The starting design is a 76-residue minibinder that lays two helices against the MHD1 domain of human BAI1-associated protein 3. All structures and binding outcomes here are computed, not measured.

Target sequence: FELYLTLADLQRFWDSIPGRDSRSLALAGIHAPFLPAVKLWFQVLRDQAKWRLQGAVDMDTLEPVDASSRHSSSAATAGLCLSHIQELWVRLAWPDPAQAQGLGTQLGQDVCEATLFYTELL

Starting binder sequence: MSEKSKKIIILMEKIERKYKKLEKLKKKNEYLIEKYKDTDPKKYIRASSAYAIVKQAMKILKESFEEFEEILKENN

Folding the sequences together gives this model.
Amino acid sequence: FELYLTLADLQRFWDSIPGRDSRSLALAGIHAPFLPAVKLWFQVLRDQAKWRLQGAVDMDTLEPVDASSRHSSSAATAGLCLSHIQELWVRLAWPDPAQAQGLGTQLGQDVCEATLFYTELL
Amino acid sequence: MSEKSKKIIILMEKIERKYKKLEKLKKKNEYLIEKYKDTDPKKYIRASSAYAIVKQAMKILKESFEEFEEILKENN
């Protein structure tokens, strides 16, 4: 997964270079070999989120995070997990619209599964 | 109707089912918040925490659903 993020960062850097060249066209096509790795990475992310949520709930004393909060520490962790998944989708910016729709649906299902998992653990 | 449009509709139906499930869970926790807000501080915090996360998840799903609707509209 870190390899993909590095390539995505490199691609965004290349896209920021002024002018048109054939290297931009070649880079526009480099995402395709990474589709299977991205799908696997989504599964890893989902499993890691569930593992972190389980740990957070186990450690949760159901006390407010601070004096003004209505939320427990596990809620803060769960919120960060969901925000991370959403941020990943934004950063991914998959260029094939048909493939992007499938990946987005998978992330939506993973968000829902993580949420249901968290609420059932509470 | 194109094959792409049929696939998008199927994906939207999957998201809608998940959204409805979360909506039921949201309502359950709204009830629990009112039930425990003055009587059981730990159950109140549990329900409030669950409610907040369900709302965040529903927002994320809604934004995805709106994206799919816009794509479907453009493919018509």
């Amino acid at each position: 997964f870190e390899l993909y993020l590095t390539l995505a960062d490199l691609q965004r850097f290349w896209d920021s270079i002024p002018g048109r060249d054939s290297r931009s066209l070649a880079l526009a096509g480099i995402h395709a070999p990474f589709l299977p790795a991205v799908k696997l990475w989504f599964q890893v992310l989902r499993d890691q989120a569930k593992w972190r949520l389980q740990g957070a709930v186990d450690m949760d004393t159901l006390e407010p995070v601070d004096a003004s909060s209505r939320h427990s520490s596990s809620a803060a962790t769960a919120g960060l997990c969901l925000s991370h998944i959403q941020e990943l989708w934004v950063r991914l910016a998959w260029p094939d619209p048909a493939q992007a729709q499938g990946l987005g649906t998978q992330l939506g299902q993973d968000v829902c599964e993580a949420t249901l998992f968290y609420t059932e653990l509470l | 109707m194109s094959e792409k449009s049929k696939k998008i509709i199927i994906l939207m139906e999957k998201i809608e089912r998940k959204y409805k499930k979360l909506e039921k869970l949201k309502k359950k926790n709204e009830y629990l918040i009112e039930k425990y807000k003055d009587t059981d501080p730990k159950k109140y915090i549990r329900a409030s925490s669950a409610y907040a996360i369900v709302k965040q998840a529903m927002k994320i799903l809604k934004e995805s659903f709106e994206e799919f609707e816009e794509i479907l509209k453009e493919n018509n």

The binder's first helix follows a target helix from Gln101 to Thr119. Its second helix begins at the target loop spanning Leu62 to Ser72, then runs along the helical surface bearing Leu82, Gln86 and Thr115. Each round mutates the incumbent, the best design so far. Mutated residues are always the binder's, and the partners they touch are the target's.

## Round 1: position 49

Asparagine goes in place of Ser49, a second-helix residue that hydrogen-bonds to Ser72. This mutation yields a slightly tighter predicted binder and is kept. Asn49 retains the Ser72 bonds, adds one to Tyr118 and touches Ala75, so the longer polar side chain probably helps by bridging loop and helix.

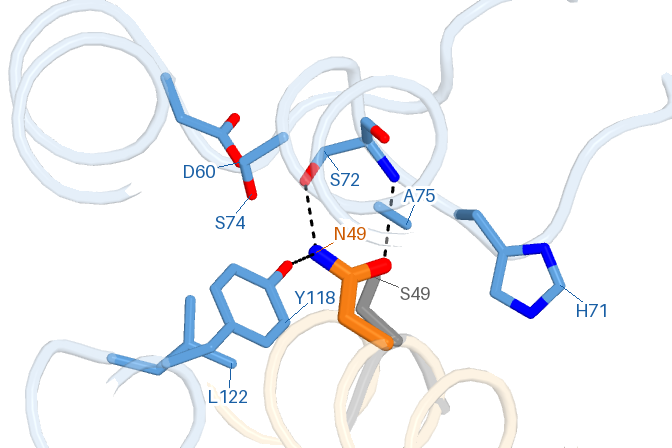
Asparagine (orange) in place of Ser49 (gray), with target residues including Ser72, Ala75 and Tyr118 in blue. Each close-up shows one of several predicted models, with close polar atoms joined by dashes; the discussion ignores those that don't recur across predictions.

## Round 2: position 53

Leucine goes in place of Ile53, which sits one turn along against Ala78, Thr115 and Tyr118. It would seem that this leaves predicted affinity where it was, so the incumbent stands. Leu53 adds contact with Leu82 while the binder's Ile60 loses it, perhaps an even trade.

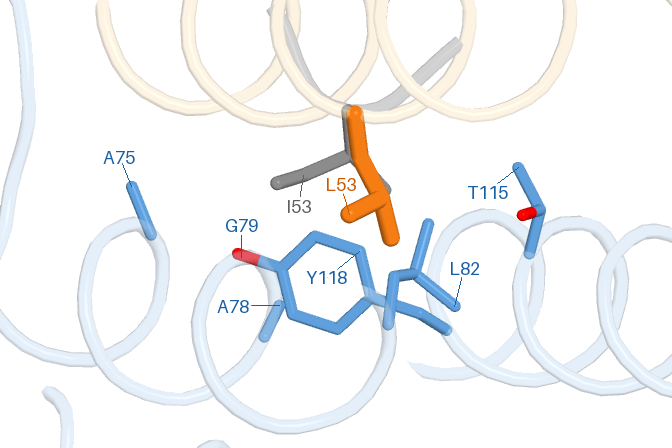
Leucine in place of Ile53, with target Ala78, Leu82, Thr115 and Tyr118.

## Round 3: position 46

Lysine goes in place of Arg46, which touches Leu122 and hydrogen-bonds to its backbone. Predicted affinity after the mutation is improved, and lysine stays. Lys46 gives up that bond but touches both Leu62 and Leu122, while the binder's Ile45 gains Pro64. The slimmer side chain may fit better between the loop leucines.

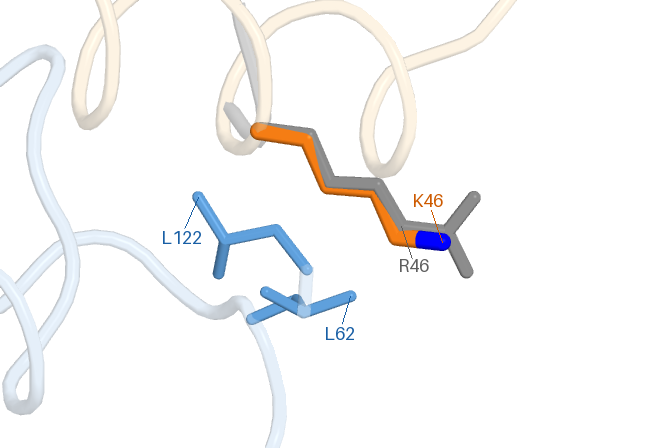
Lysine in place of Arg46, with target Leu62 and Leu122.

## Round 4: position 21

Methionine goes in place of Lys21, which leans on Leu116 from the first helix. The result is a binder predicted to match the incumbent, and it is not kept. Met21 touches the same leucine, suggesting that lysine's hydrocarbon stem already does this job.

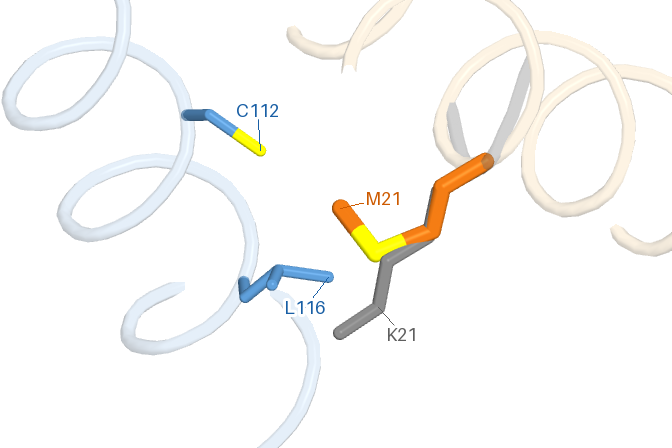
Methionine in place of Lys21, with target Cys112 and Leu116.

## Round 5: positions 8, 52 and 56

Tyrosine goes in place of Ile8, glutamine in place of Ala52 and isoleucine in place of Gln56. The old residues touch Gln101, His71 and Leu82 respectively, and Gln56 also hydrogen-bonds to Ser83 and the Gly79 backbone. Together the mutations seem to leave modelled affinity level, and none is retained.

Tyr8 reaches Thr105 and Gln52 bonds to His71, but Ile56 cannot make glutamine's hydrogen bonds. Gains and losses may cancel, though this round cannot separate them.

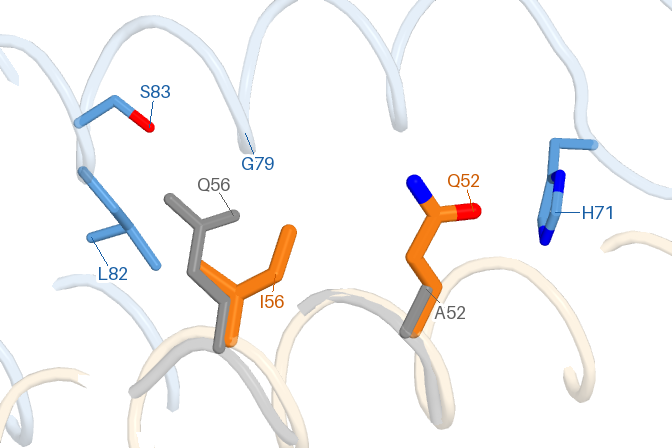
Isoleucine in place of Gln56 and glutamine in place of Ala52, with target His71, Gly79, Leu82 and Ser83.

## Round 6: positions 4, 11 and 64

Leucine goes in place of Lys4, serine in place of Leu11 and phenylalanine in place of Ser64. Of the old residues, only Leu11 has steady partners, Gln101 and Thr105. Computed affinity improves, and all three mutations carry forward.

Leu4 meets Pro97 and Ala98, Ser11 hydrogen-bonds to Gln101 and Thr105, and Phe64 lies against Trp89, Leu107 and Gly108. Any of these could contribute, so the credit belongs to the set.

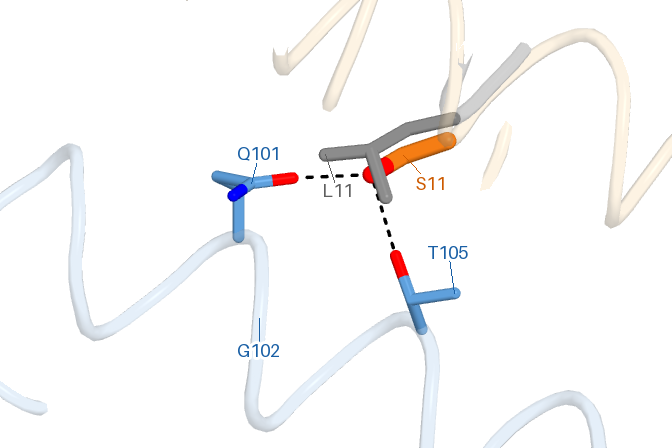
Serine in place of Leu11, with target Gln101, Gly102 and Thr105.

## Round 7: position 64

Threonine goes in place of the new Phe64, which contacts Trp89, Leu107 and Gly108. This yields a far tighter predicted binder, which becomes the incumbent. Thr64 touches only Gly104, so its contacts alone do not explain the gain. Glycines leave a helix surface flat, and a small side chain may let the binder settle there more comfortably.

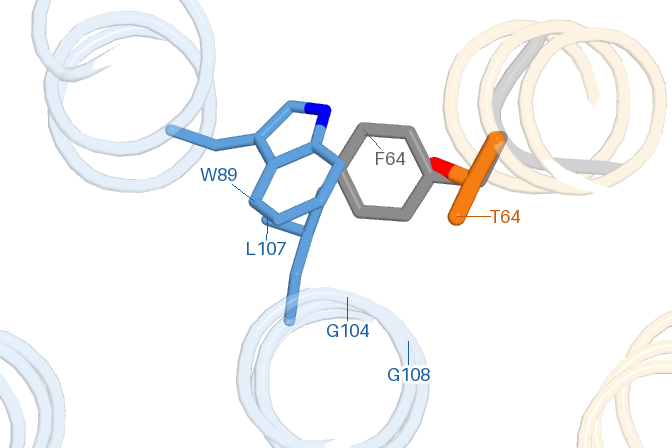
Threonine in place of Phe64, with target Trp89, Gly104, Leu107 and Gly108.

## Round 8: position 63

Asparagine goes in place of the binder's Glu63, which hydrogen-bonds to Gln86. Predicted affinity appears far lower, and glutamate stays. Asn63 only grazes Gln86, probably because it is one carbon shorter and cannot hold the bond.

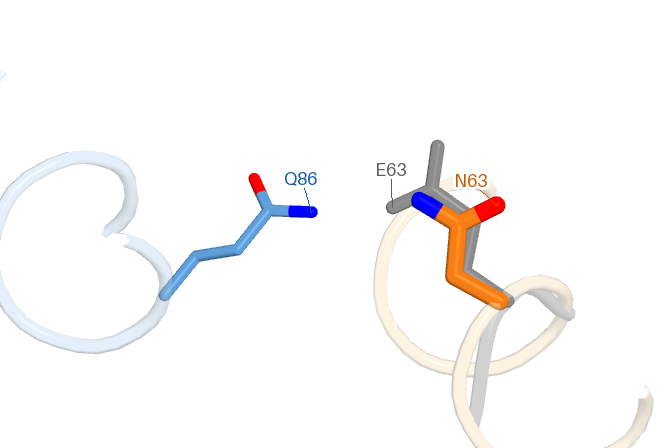
Asparagine in place of Glu63, with target Gln86.

## Round 9: position 45

Serine goes in place of Ile45, which nestles in the target loop among Leu62, Pro64, Arg70, His71 and Ser72. Expected affinity is reduced, and the mutation is dropped. Ser45 bonds to the Leu62 backbone but loses the other loop partners. Filling this space with a nonpolar group seems worth more than the added bond.

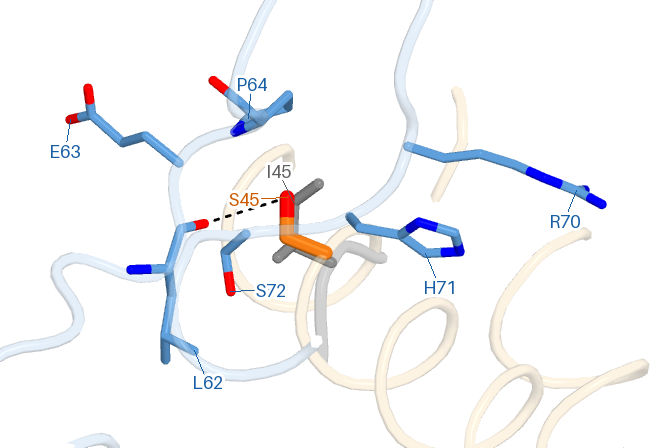
Serine in place of Ile45, with target Leu62, Pro64, Arg70, His71 and Ser72.

## Round 10: positions 4, 46 and 64

Glutamine goes in place of Leu4, arginine in place of Lys46 and phenylalanine in place of Thr64. Leu4 touches Pro97 and Ala98, Lys46 touches Leu62 and Leu122, and Thr64 touches Gly104. The combination yields a far looser predicted binder and is discarded.

Gln4 scarcely reaches Ala98, Arg46 trades Leu62 for its old backbone bond, and Phe64 returns to Trp89. The binder's Ser11 also loses its hydrogen bonds. Undoing two earlier gains probably contributes, but the effect of Gln4 itself is unknown.

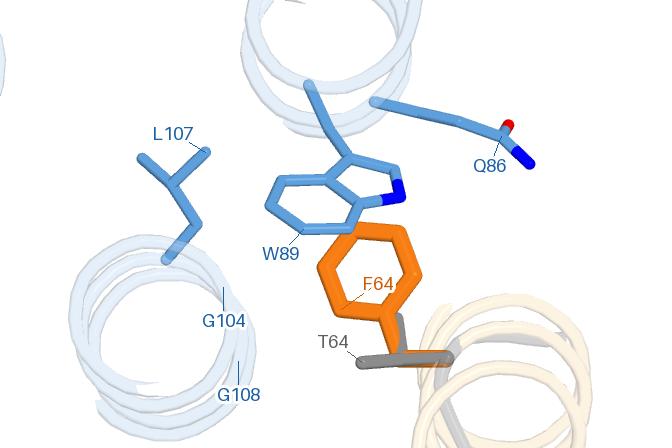
Phenylalanine in place of Thr64, with target Gln86, Trp89, Gly104, Leu107 and Gly108.

## Round 11: position 22

Valine goes in place of Leu22, a first-helix residue resting on Cys112. It would seem that this leaves modelled affinity much lower, so leucine remains. Val22 hardly meets Cys112, and the binder's Leu25 loses Thr119. Valine is probably too short, and its branching near the backbone also suits helices less well.

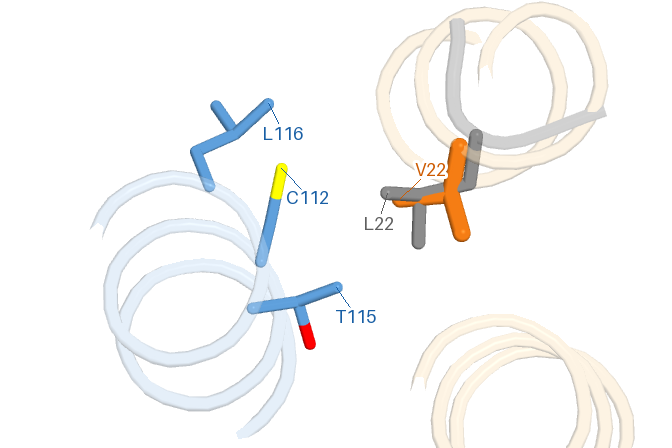
Valine in place of Leu22, with target Cys112, Thr115 and Leu116.

## Round 12: position 56

Leucine goes in place of Gln56, which touches Leu82 and hydrogen-bonds to Ser83 and the Gly79 backbone. Predicted affinity is sharply reduced, and the incumbent holds. Leu56 still lies against Gly79 and Leu82, but the bonds are gone, a likely cost. Isoleucine loses them too in round 5 with no net penalty, so its shape, its companion mutations or the earlier incumbent may compensate there.

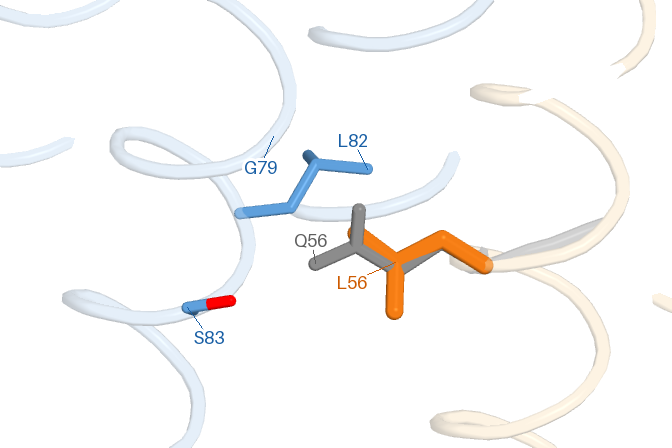
Leucine in place of Gln56, with target Gly79, Leu82 and Ser83.

## Round 13: position 57

Isoleucine goes in place of Ala57, which faces Thr115 from the middle of the second helix. This yields a much looser predicted binder and is not kept. Ile57 adds Leu82 and Val111, yet the binder's distant Leu4, Ile8 and Lys42 lose contacts. Extra bulk at the centre may shift the whole binder.

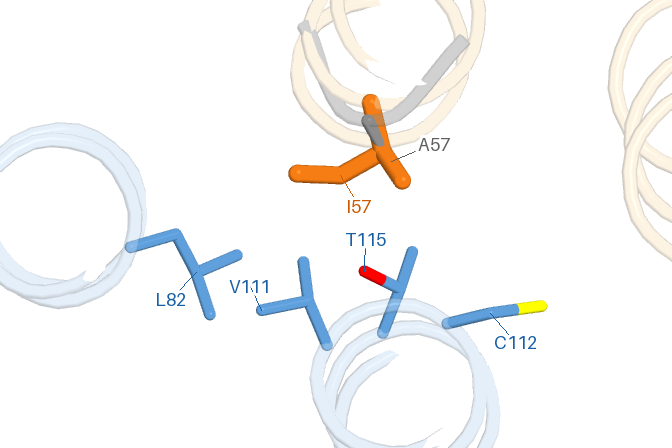
Isoleucine in place of Ala57, with target Leu82, Val111, Cys112 and Thr115.

## Round 14: position 60

Leucine goes in place of Ile60, which sits among Leu82, Gln86 and Val111. Computed affinity appears far lower, so isoleucine stays. Leu60 keeps Leu82 and Gln86 but misses Val111. Because the two side chains are isomers, shape is the likely cause.

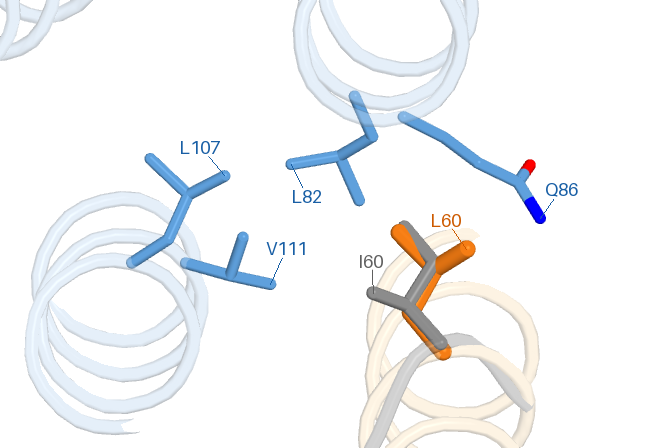
Leucine in place of Ile60, with target Leu82, Gln86, Leu107 and Val111.

## Round 15: position 57

Tyrosine goes in place of Ala57, the small residue against Thr115. Predicted affinity is greatly reduced, and alanine remains. No reliable bound arrangement emerges, so there are no contacts to read. Taken with the isoleucine result, this suggests there is little room here.

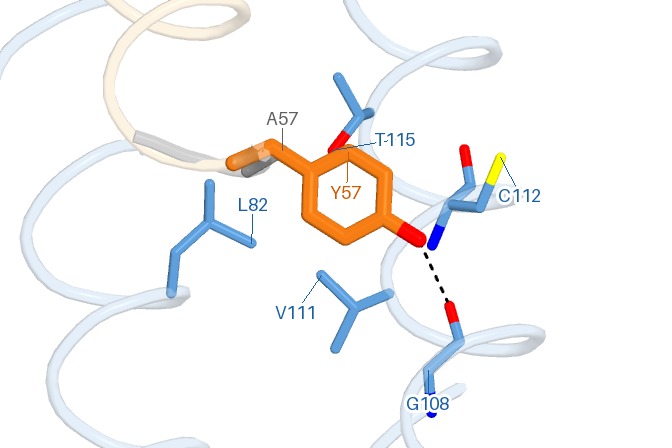
Tyrosine in place of Ala57, with target Leu82, Val111, Cys112 and Thr115.

## Round 16: position 60

Tyrosine goes in place of Ile60, whose partners are Leu82, Gln86 and Val111. The mutation yields a looser predicted binder and is set aside. Tyr60 keeps Gln86 and Val111 and gains Gly108, but loses Leu82. Neither replacement touches Leu82 and Val111 together, which may be isoleucine's advantage.

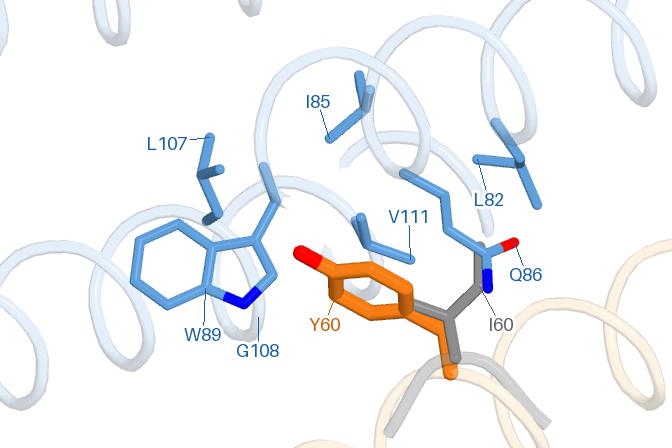
Tyrosine in place of Ile60, with target Leu82, Gln86, Gly108 and Val111.

## Round 17: position 18

Tryptophan goes in place of Lys18, which reaches from the first helix across Gly108, Gln109 and Cys112. It would seem that this leaves predicted affinity slightly higher, and the variant becomes the incumbent. Trp18 has the same partners, and the binder's Val54 gains Thr115. The broad ring may cover this shallow patch a little better.

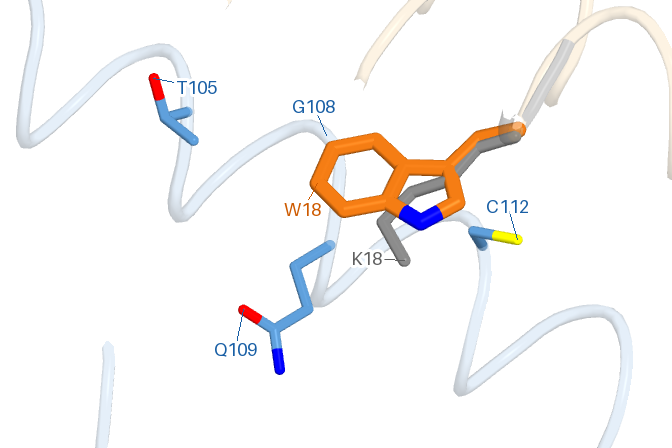
Tryptophan in place of Lys18, with target Thr105, Gly108, Gln109 and Cys112.

## Round 18: position 64

Phenylalanine goes in place of Thr64, which touches Gly104, this time with no other mutation. Modelled affinity is reduced, and threonine stays. Phe64 again meets Trp89, Leu107 and Gly108. In agreement with round 7, the ring seems too bulky despite its wider reach, and round 6 may owe its gain to the other mutations.

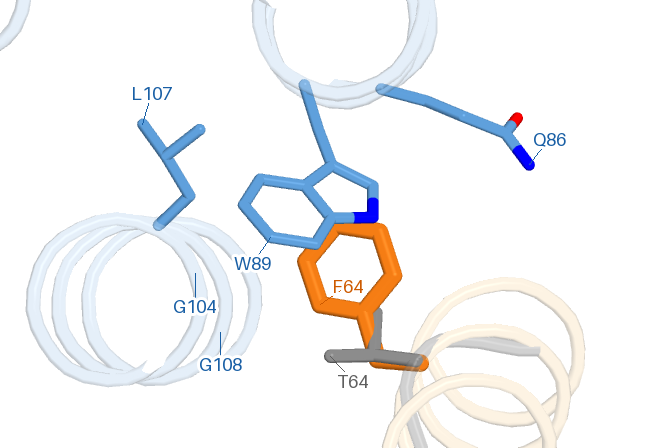
Phenylalanine in place of Thr64, with target Trp89, Gly104, Leu107 and Gly108.

## Round 19: position 52

Leucine goes in place of Ala52, which touches His71 in the target loop. This yields a binder predicted to equal the incumbent, and it is not adopted. Leu52 still touches only His71. The binder's Ser48 loses hydrogen bonds to the loop while other contacts form, perhaps balancing out.

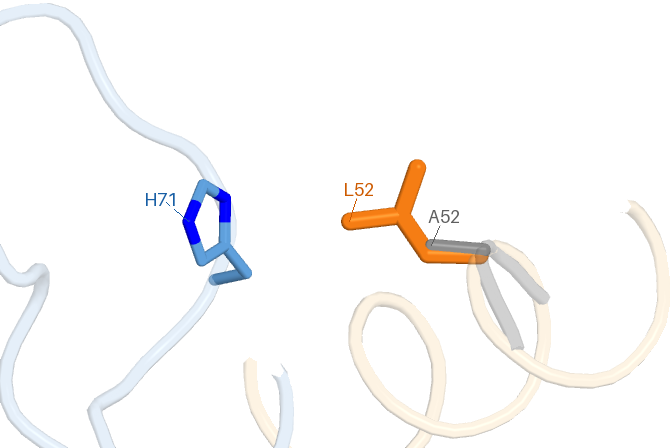
Leucine in place of Ala52, with target His71.

## The final design

The best design is the incumbent from round 17, carrying Leu4, Ser11, Trp18, Lys46, Asn49 and Thr64. It is predicted to bind far better than the start, and its interface is modelled with confidence.

Final binder sequence: MSELSKKIIISMEKIERWYKKLEKLKKKNEYLIEKYKDTDPKKYIKASNAYAIVKQAMKILKETFEEFEEILKENN

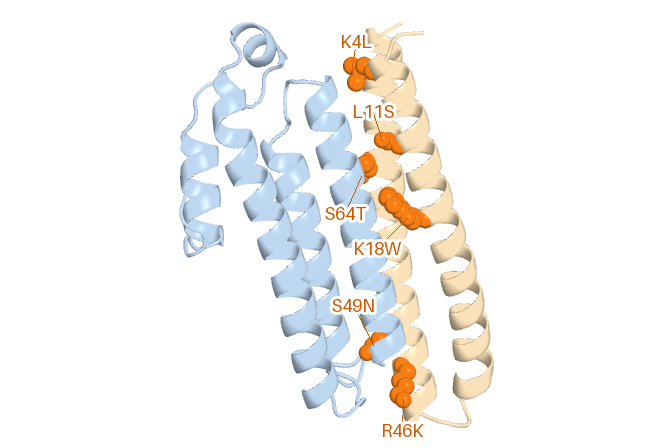
The final complex, with the target pale blue, the binder pale orange and side chains that differ from the start as orange spheres.

## What this target wants

At the target's loops, the predictions favor a binder with nonpolar bulk at position 45, lysine over arginine at 46, and, slightly, asparagine at 49 to link the target's Ser72 and Tyr118. Further along the second helix they favor tiny alanine at 57, isoleucine at 60 and compact threonine at 64. Beside these, the binder's Gln56 and Glu63 supply polar groups long enough to reach the target's Ser83 and Gln86.

On the first helix, the predictions favor leucine at 22 against the target's Cys112 and, modestly, tryptophan at 18. The binder's Leu4 and Ser11 are supported only as part of a group, while positions 21, 52 and 53 tolerate the single mutations tried.

The predictions argue against shortening binder residues 22, 45 or 63, adding bulk at 57 or 64, reshaping 60, or putting leucine at 56. On this surface, a side chain's fit appears to matter more than how many neighbours it touches.